Side-chain changes in a nanobody against cytochrome b-c1 complex subunit 6

The target is cytochrome b-c1 complex subunit 6 from Tylenchoidea.

Target sequence: MSEKKYEEGVDPITFFREQCALEKKAINLKEILETCNERVRANPDSGESCHMEMTDYVHFLDHCAMPKAFKHLK

Starting nanobody, numbered sequentially and not by an antibody scheme: EVQLVESGGGLVQPGRSLTLSCAASGSGFSVYIYGWYRQAPGKQRELVAAIVGSEGYYADSVKGRFTISRDNAKNSIYLQMNSLRPEDTALYYCARYGAYYSELPYWGQGTQVTVSS

All structures and outcomes here are computed predictions, not measurements, and real binding may differ.

The first mutant, Y58M, leaves predicted binding about where it was. The nanobody's Tyr58, in CDR2, only grazes the target's Phe70, and methionine does the same. With so little contact, trading an aromatic ring for a flexible chain seems to matter little. The starting design remains the baseline, the best design so far, on which each mutant is built and against which it is judged.

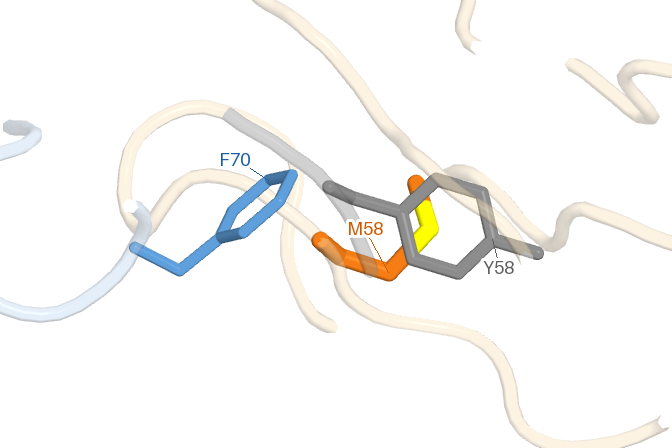
Y58M beside the target's Phe70, with the old side chain in gray, the new one in orange and target residues in blue. These views use one predicted model apiece and draw its polar contacts as dashes; the discussion ignores those that don't recur across predictions.

In CDR3, Y100F brings no clear predicted change. Tyr100 lies against the target's Lys30, Leu33 and Tyr57, whereas phenylalanine, which lacks the hydroxyl, settles against the target's Met54. One hydrophobic resting place may be about as good as the other for an aromatic ring. The baseline keeps Tyr100.

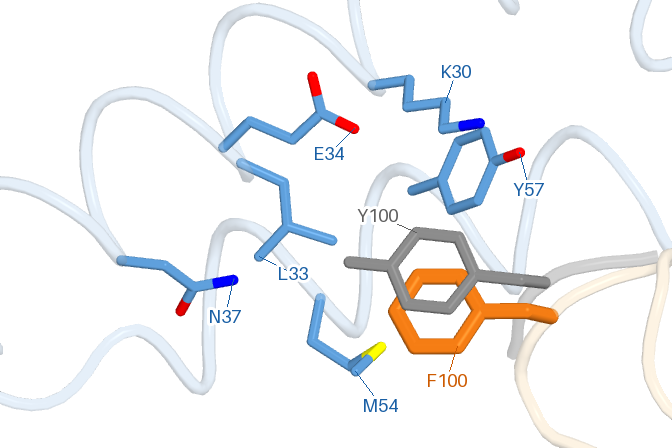
Y100F with the target's Lys30, Leu33, Glu34, Asn37, Met54 and Tyr57.

Y101P, one residue further along CDR3, is predicted to strengthen binding. Tyrosine contacts the target's Arg17, Glu18, Ala21 and Leu61, and proline keeps these except Ala21 while adding the target's Tyr57. The backbone of the nanobody's Ala99 also gains a hydrogen bond to Arg17, and its framework residue Asp60 meets the target's Leu73 through packing and a backbone hydrogen bond. Proline restricts the backbone, so it may hold the loop in a shape that suits these helices. Y101P enters the baseline.

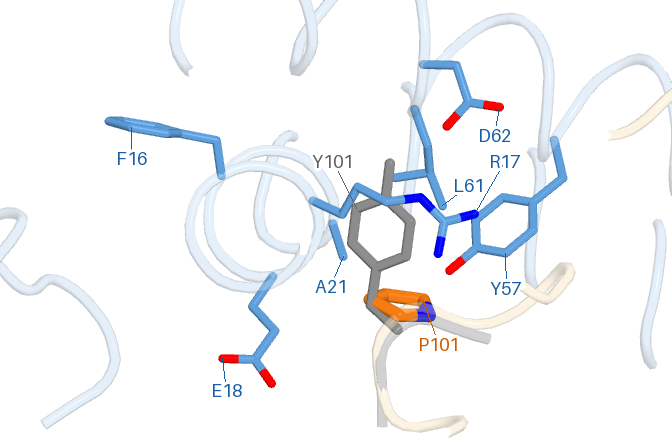
Y101P among the target's Phe16, Arg17, Glu18, Ala21, Tyr57, Leu61 and Asp62.

With I33S in CDR1, the modelled interaction gets stronger. Ile33 presses on the target's Asp62 and Met66, while serine touches only Asp62 and hydrogen bonds to it. The nanobody's Ala50 and Tyr97 now reach Met66 and its Val31 reaches the target's Met54, although its Ala59 and Asp60 let go of the target's Leu73. A branched hydrocarbon is a poor neighbor for a carboxylate, and a smaller residue may also let the surrounding surfaces settle together. This mutant alone cannot separate size from hydrogen bonding. I33S is carried forward with Y101P.

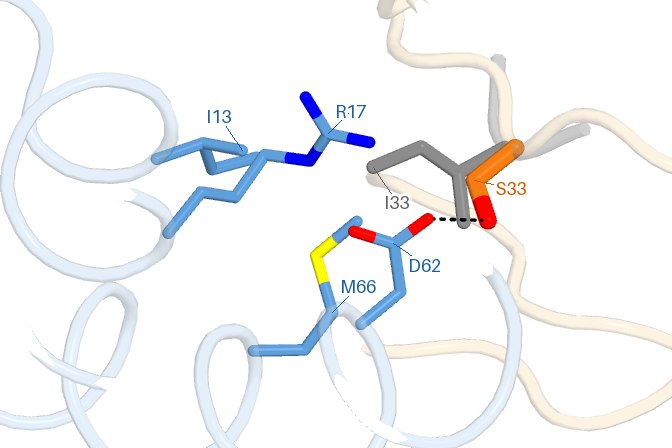
I33S with the target's Ile13, Arg17, Asp62 and Met66.

G98R, in CDR3, yields neither a predicted gain nor a loss. Gly98 hydrogen bonds to the target's Arg17 through its backbone, and arginine keeps that bond without adding a side-chain contact. Elsewhere, the nanobody's Tyr100 gains a hydrogen bond to the target's Glu34, while its Val31 leaves the target's Met54, shifts that may offset each other. Glycine stays.

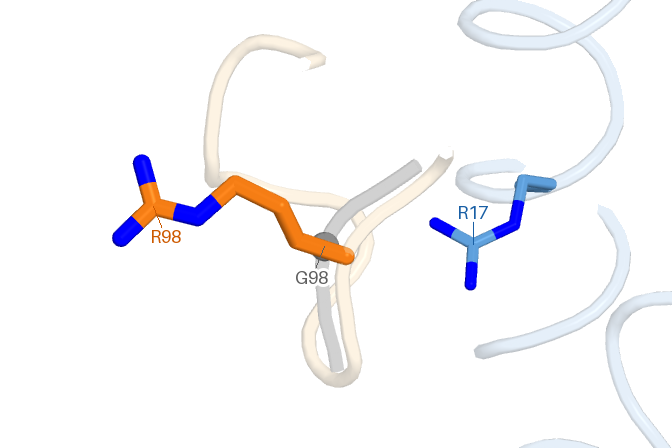
G98R next to the target's Arg17.

S33Y returns to CDR1 and produces a large predicted loss. Tyrosine gives up serine's hydrogen bond to the target's Asp62, spreads across the target's Ile13, Arg17, Asp62 and Met66, and hydrogen bonds to Arg17. The nanobody's Tyr97 loses Met66, while its residues 59 to 61 pick up contacts with Leu73 and Lys74 at the target's end. The ring probably takes up room that its neighbors need and shifts how the nanobody sits. A side chain can thus touch more of the target and still make a poorer design. Ser33 is retained.

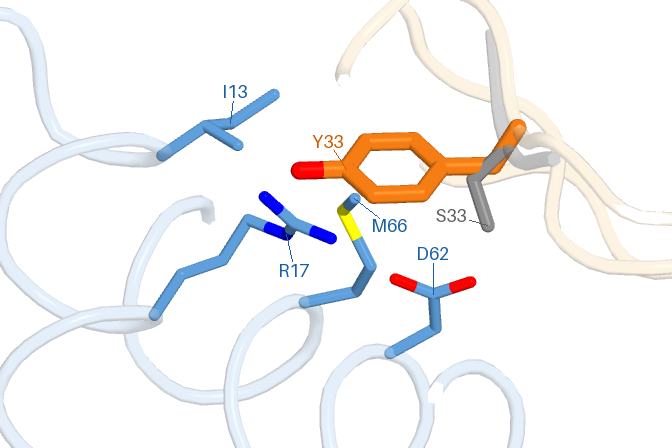
S33Y with the target's Ile13, Arg17, Asp62 and Met66.

At the same position, S33A is predicted to bind about as well as the baseline. Alanine still touches the target's Asp62, but its side chain cannot hydrogen bond. Nearby, the nanobody's Val31 trades contact with the target's Met54 for a backbone hydrogen bond to the target's His59. Since alanine matches serine while isoleucine and tyrosine both fall short, small size is a likelier explanation than the hydroxyl for the advantage of Ser33, which remains in place.

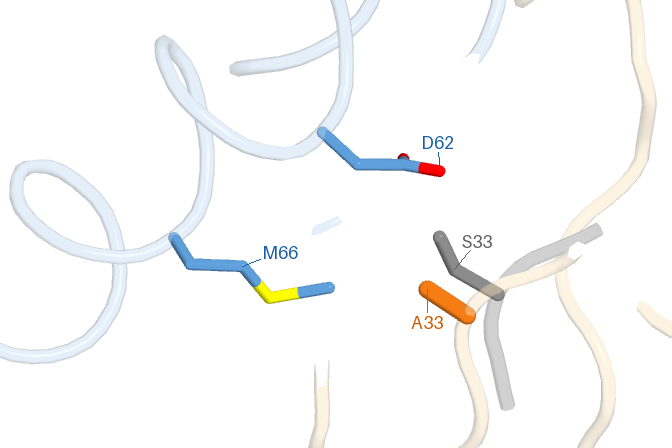
S33A beside the target's Asp62 and Met66.

The modelled interaction holds steady with V31S, also in CDR1. Valine makes hydrophobic contact with the target's Met54 and Val58. Serine instead hydrogen bonds to the target's His51 and Thr55 and rests against the latter. The nanobody's Tyr32 takes over Met54, and its Glu55 gains packing and a hydrogen bond with the target's His63. This helix offers both polar and nonpolar partners, and the exchange appears to be even. The baseline is unchanged.

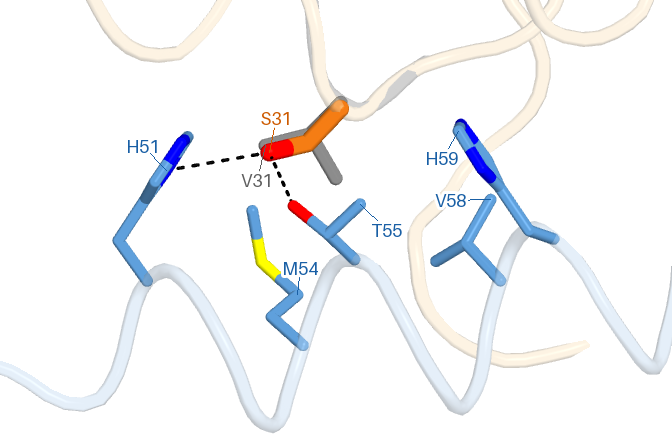
V31S with the target's His51, Met54, Thr55, Val58 and His59.

V31I makes no appreciable difference to predicted binding. Isoleucine preserves valine's contacts with the target's Met54 and Val58, extends to its His51, and forms a backbone hydrogen bond to its His59. The added contacts bring no evident benefit, which suggests that position 31 accepts modest changes in size as well as polarity. Val31 is kept.

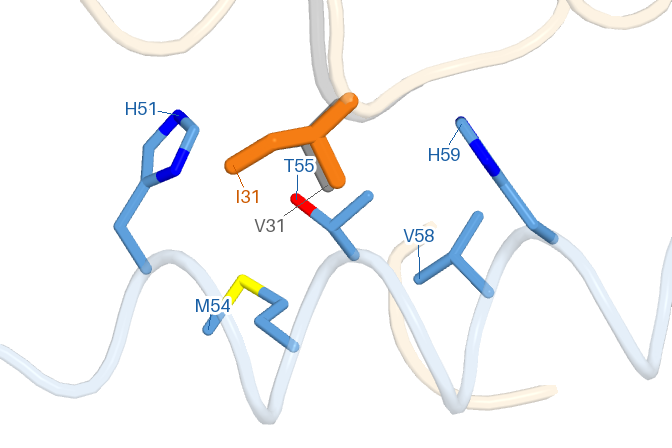
V31I with the target's His51, Met54, Thr55, Val58 and His59.

Back in CDR3, G98N comes out level with the baseline in the prediction. Asparagine retains the backbone hydrogen bond to the target's Arg17, and the nanobody's Val31 slips off the target's Met54. As with arginine, the new side chain finds no partner of its own on the target. The mutation is not carried forward.

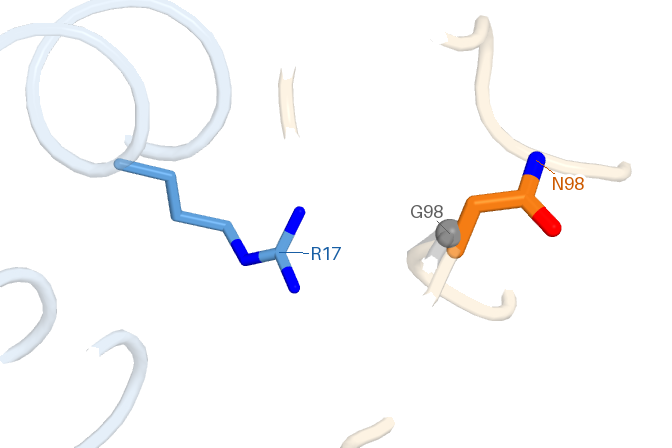
G98N next to the target's Arg17.

G53E, in CDR2, gives a predicted gain. Gly53 has no consistent contact with the target, but glutamate reaches the target's His59 and His63, lying against both and hydrogen bonding to them. The backbone of the nanobody's Val31 also bonds to His59. These histidines sit about a helical turn apart and so face the same way, where a carboxylate can accept hydrogen bonds from both. Engaging them from a previously idle position is the likely source of the gain. G53E joins I33S and Y101P in the baseline.

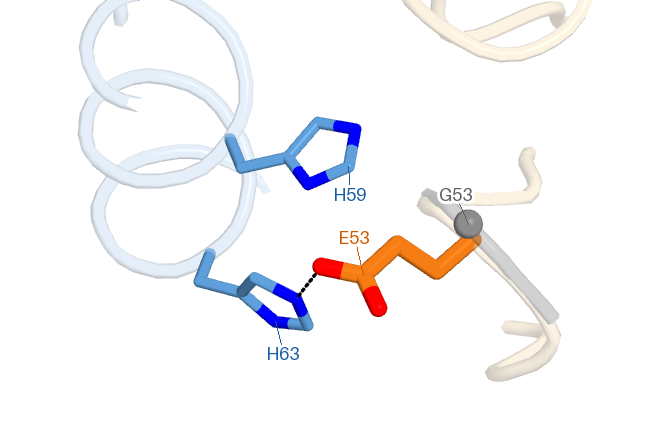
G53E with the target's His59 and His63.

Predicted binding is essentially unchanged by Y97R in CDR3. Tyr97 lies against the target's Ile13, Arg17 and Met66. Arginine keeps Ile13 and Arg17, loses Met66, and adds a salt bridge to the target's Asp11 and a hydrogen bond to its Thr14. The nanobody's Val31 and Asp60 also gain contact with the target's Thr55 and Leu73, respectively. The new polar bonds may only repay the lost aromatic packing and the cost of taking charged groups out of water. Tyr97 stays.

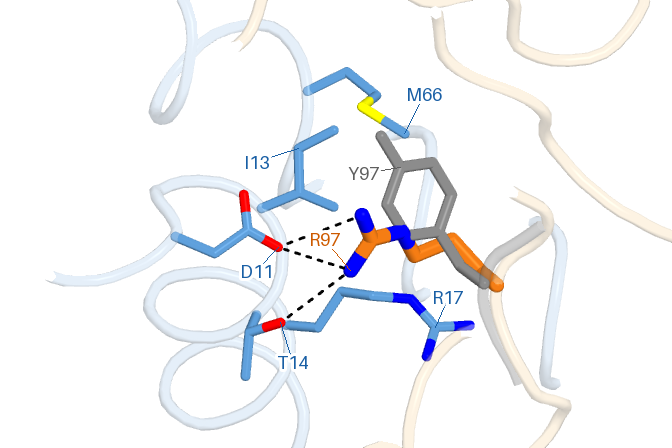
Y97R among the target's Asp11, Ile13, Thr14, Arg17 and Met66.

E55D shortens an acidic side chain in CDR2 and is neutral in the prediction. Both glutamate and aspartate merely brush the target's His63, and the only new contact is between the nanobody's Val31 and the target's Thr55. The charge is conserved at a peripheral position, so its exact reach probably counts for little. The baseline keeps Glu55.

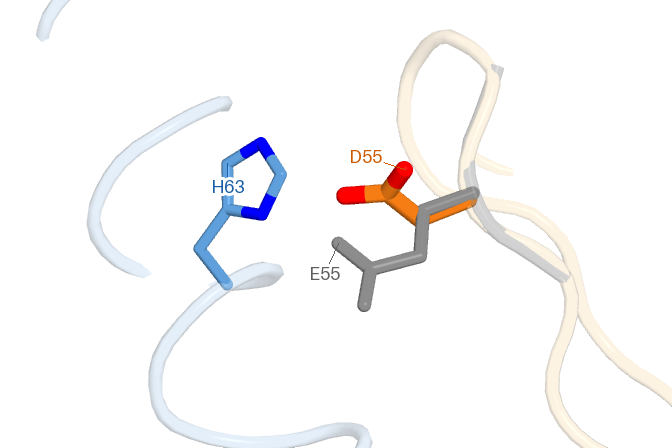
E55D beside the target's His63.

With Y57H, further along CDR2, the modelled interaction is about as strong as before. The nanobody's Tyr57 covers a hydrophobic patch formed by the target's Met66, Pro67 and Phe70, and histidine touches the same residues. Packing against the target's His63 passes from the nanobody's Glu53 to its Glu55. A smaller, more polar ring seems adequate here, but it is not adopted.

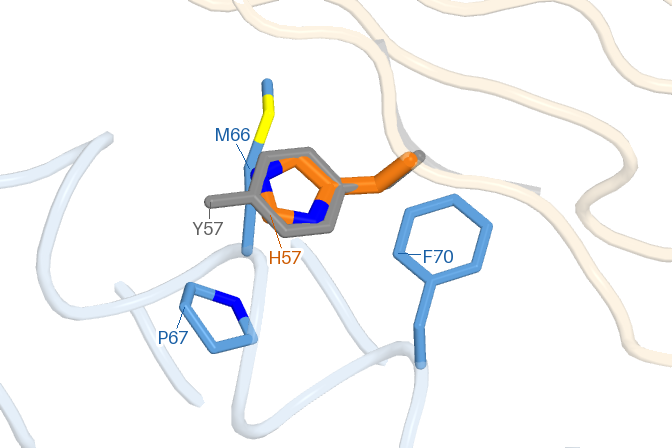
Y57H with the target's Met66, Pro67 and Phe70.

Y57E removes the ring altogether, with little effect on predicted binding. Glutamate stays against the target's Met66 and Phe70 but does not touch Pro67. A charge might be expected to suit this patch poorly. Perhaps the methylene groups supply the contact while the carboxylate remains in water. The baseline still carries tyrosine.

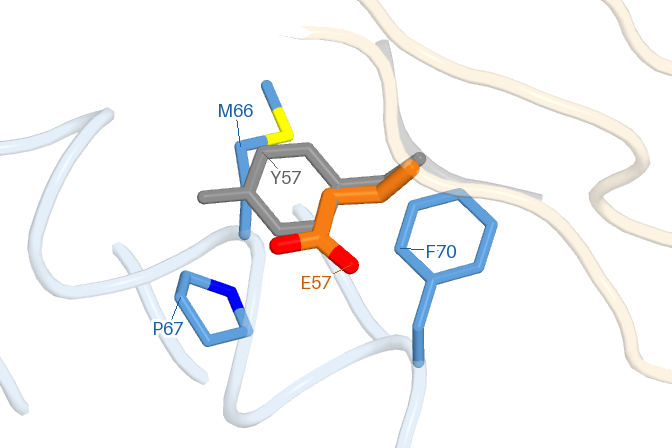
Y57E with the target's Met66, Pro67 and Phe70.

For Y57F, the prediction is a tie with the baseline. Phenylalanine reproduces tyrosine's contacts with the target's Met66, Pro67 and Phe70. Because the residues differ only by a hydroxyl, that group appears to contribute little, and the mutation is set aside.

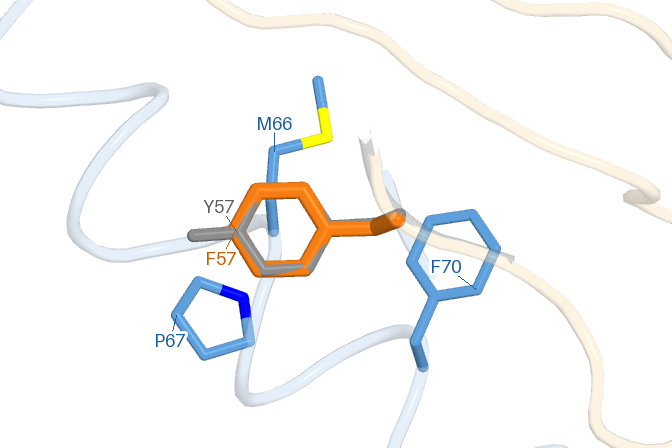
Y57F with the target's Met66, Pro67 and Phe70.

Enlarging the ring with Y57W is predicted neither to strengthen nor to weaken binding. Tryptophan covers the target's Met66, Pro67 and Phe70, as tyrosine does, and reaches nothing new. Taken together, the mutants at this position suggest an open patch that accommodates varied side chains without rewarding extra bulk. The nanobody keeps Tyr57.

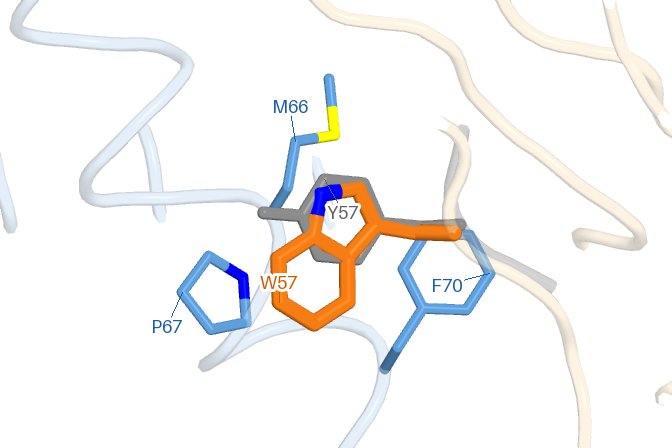
Y57W with the target's Met66, Pro67 and Phe70.

G98T, in CDR3, is predicted to weaken binding. The backbone hydrogen bond to the target's Arg17 survives, but contacts shift along the loop. The nanobody's Pro101 and Ser102 gain the target's Ala21 and Glu18, respectively, while its Tyr100 comes away from the target's Lys30, Leu33 and Tyr57. Unlike arginine and asparagine, which are tolerated on an earlier baseline, threonine branches right beside the backbone and may distort the loop. The lost packing may not be the whole explanation, since Y100F exchanges those same contacts for Met54 at no predicted cost. Gly98 remains.

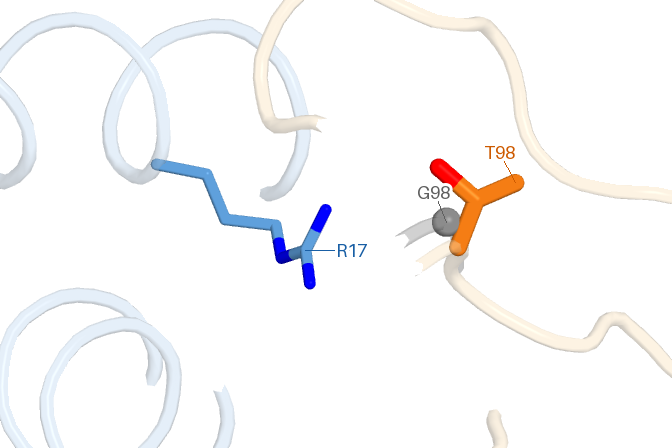
G98T next to the target's Arg17.

The best design overall combines I33S, G53E and Y101P, and it shows a large predicted gain over the starting nanobody, with a confidently modelled interface.

Final sequence: EVQLVESGGGLVQPGRSLTLSCAASGSGFSVYSYGWYRQAPGKQRELVAAIVESEGYYADSVKGRFTISRDNAKNSIYLQMNSLRPEDTALYYCARYGAYPSELPYWGQGTQVTVSS

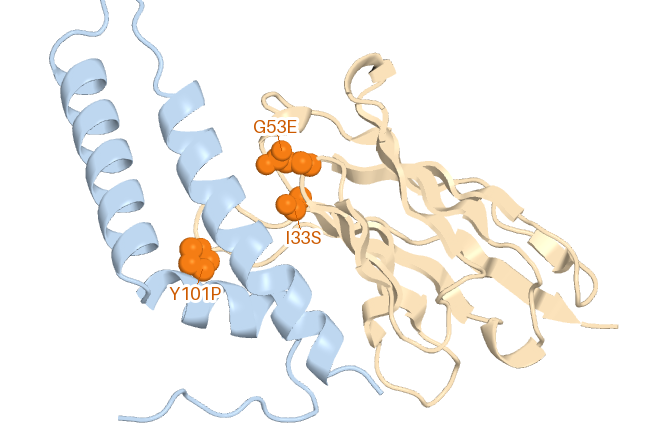
The whole final complex, with the target in pale blue, the nanobody in pale orange and the side chains that differ from the start as orange spheres.

Against this target, the predictions favor a binder with a small residue, serine or alanine, at position 33 facing the target's Asp62. They also favor glutamate at position 53 to engage the target's His59 and His63, and proline at position 101 against the target's Arg17, Glu18 and Leu61. Around these, the binder's Leu47, Ala50, Val52, Tyr57 and Tyr97 cover a largely hydrophobic target surface that includes Ile13, Met66, Pro67, Phe70 and Leu73. The binder's Tyr37 and Tyr100 and the backbone of its Gly98 hydrogen bond to the target's Asp11, Glu34 and Arg17, respectively. Binder positions 37, 47, 50 and 52 are not varied, so their importance is inferred from contacts alone.

Binder positions 31, 55, 57, 58, 97 and 100 accept the replacements tried without a predicted benefit, even where new hydrogen bonds or a salt bridge appear. The predictions argue against threonine at position 98, where glycine suffices, and most strongly against bulk at position 33, especially a tyrosine ring.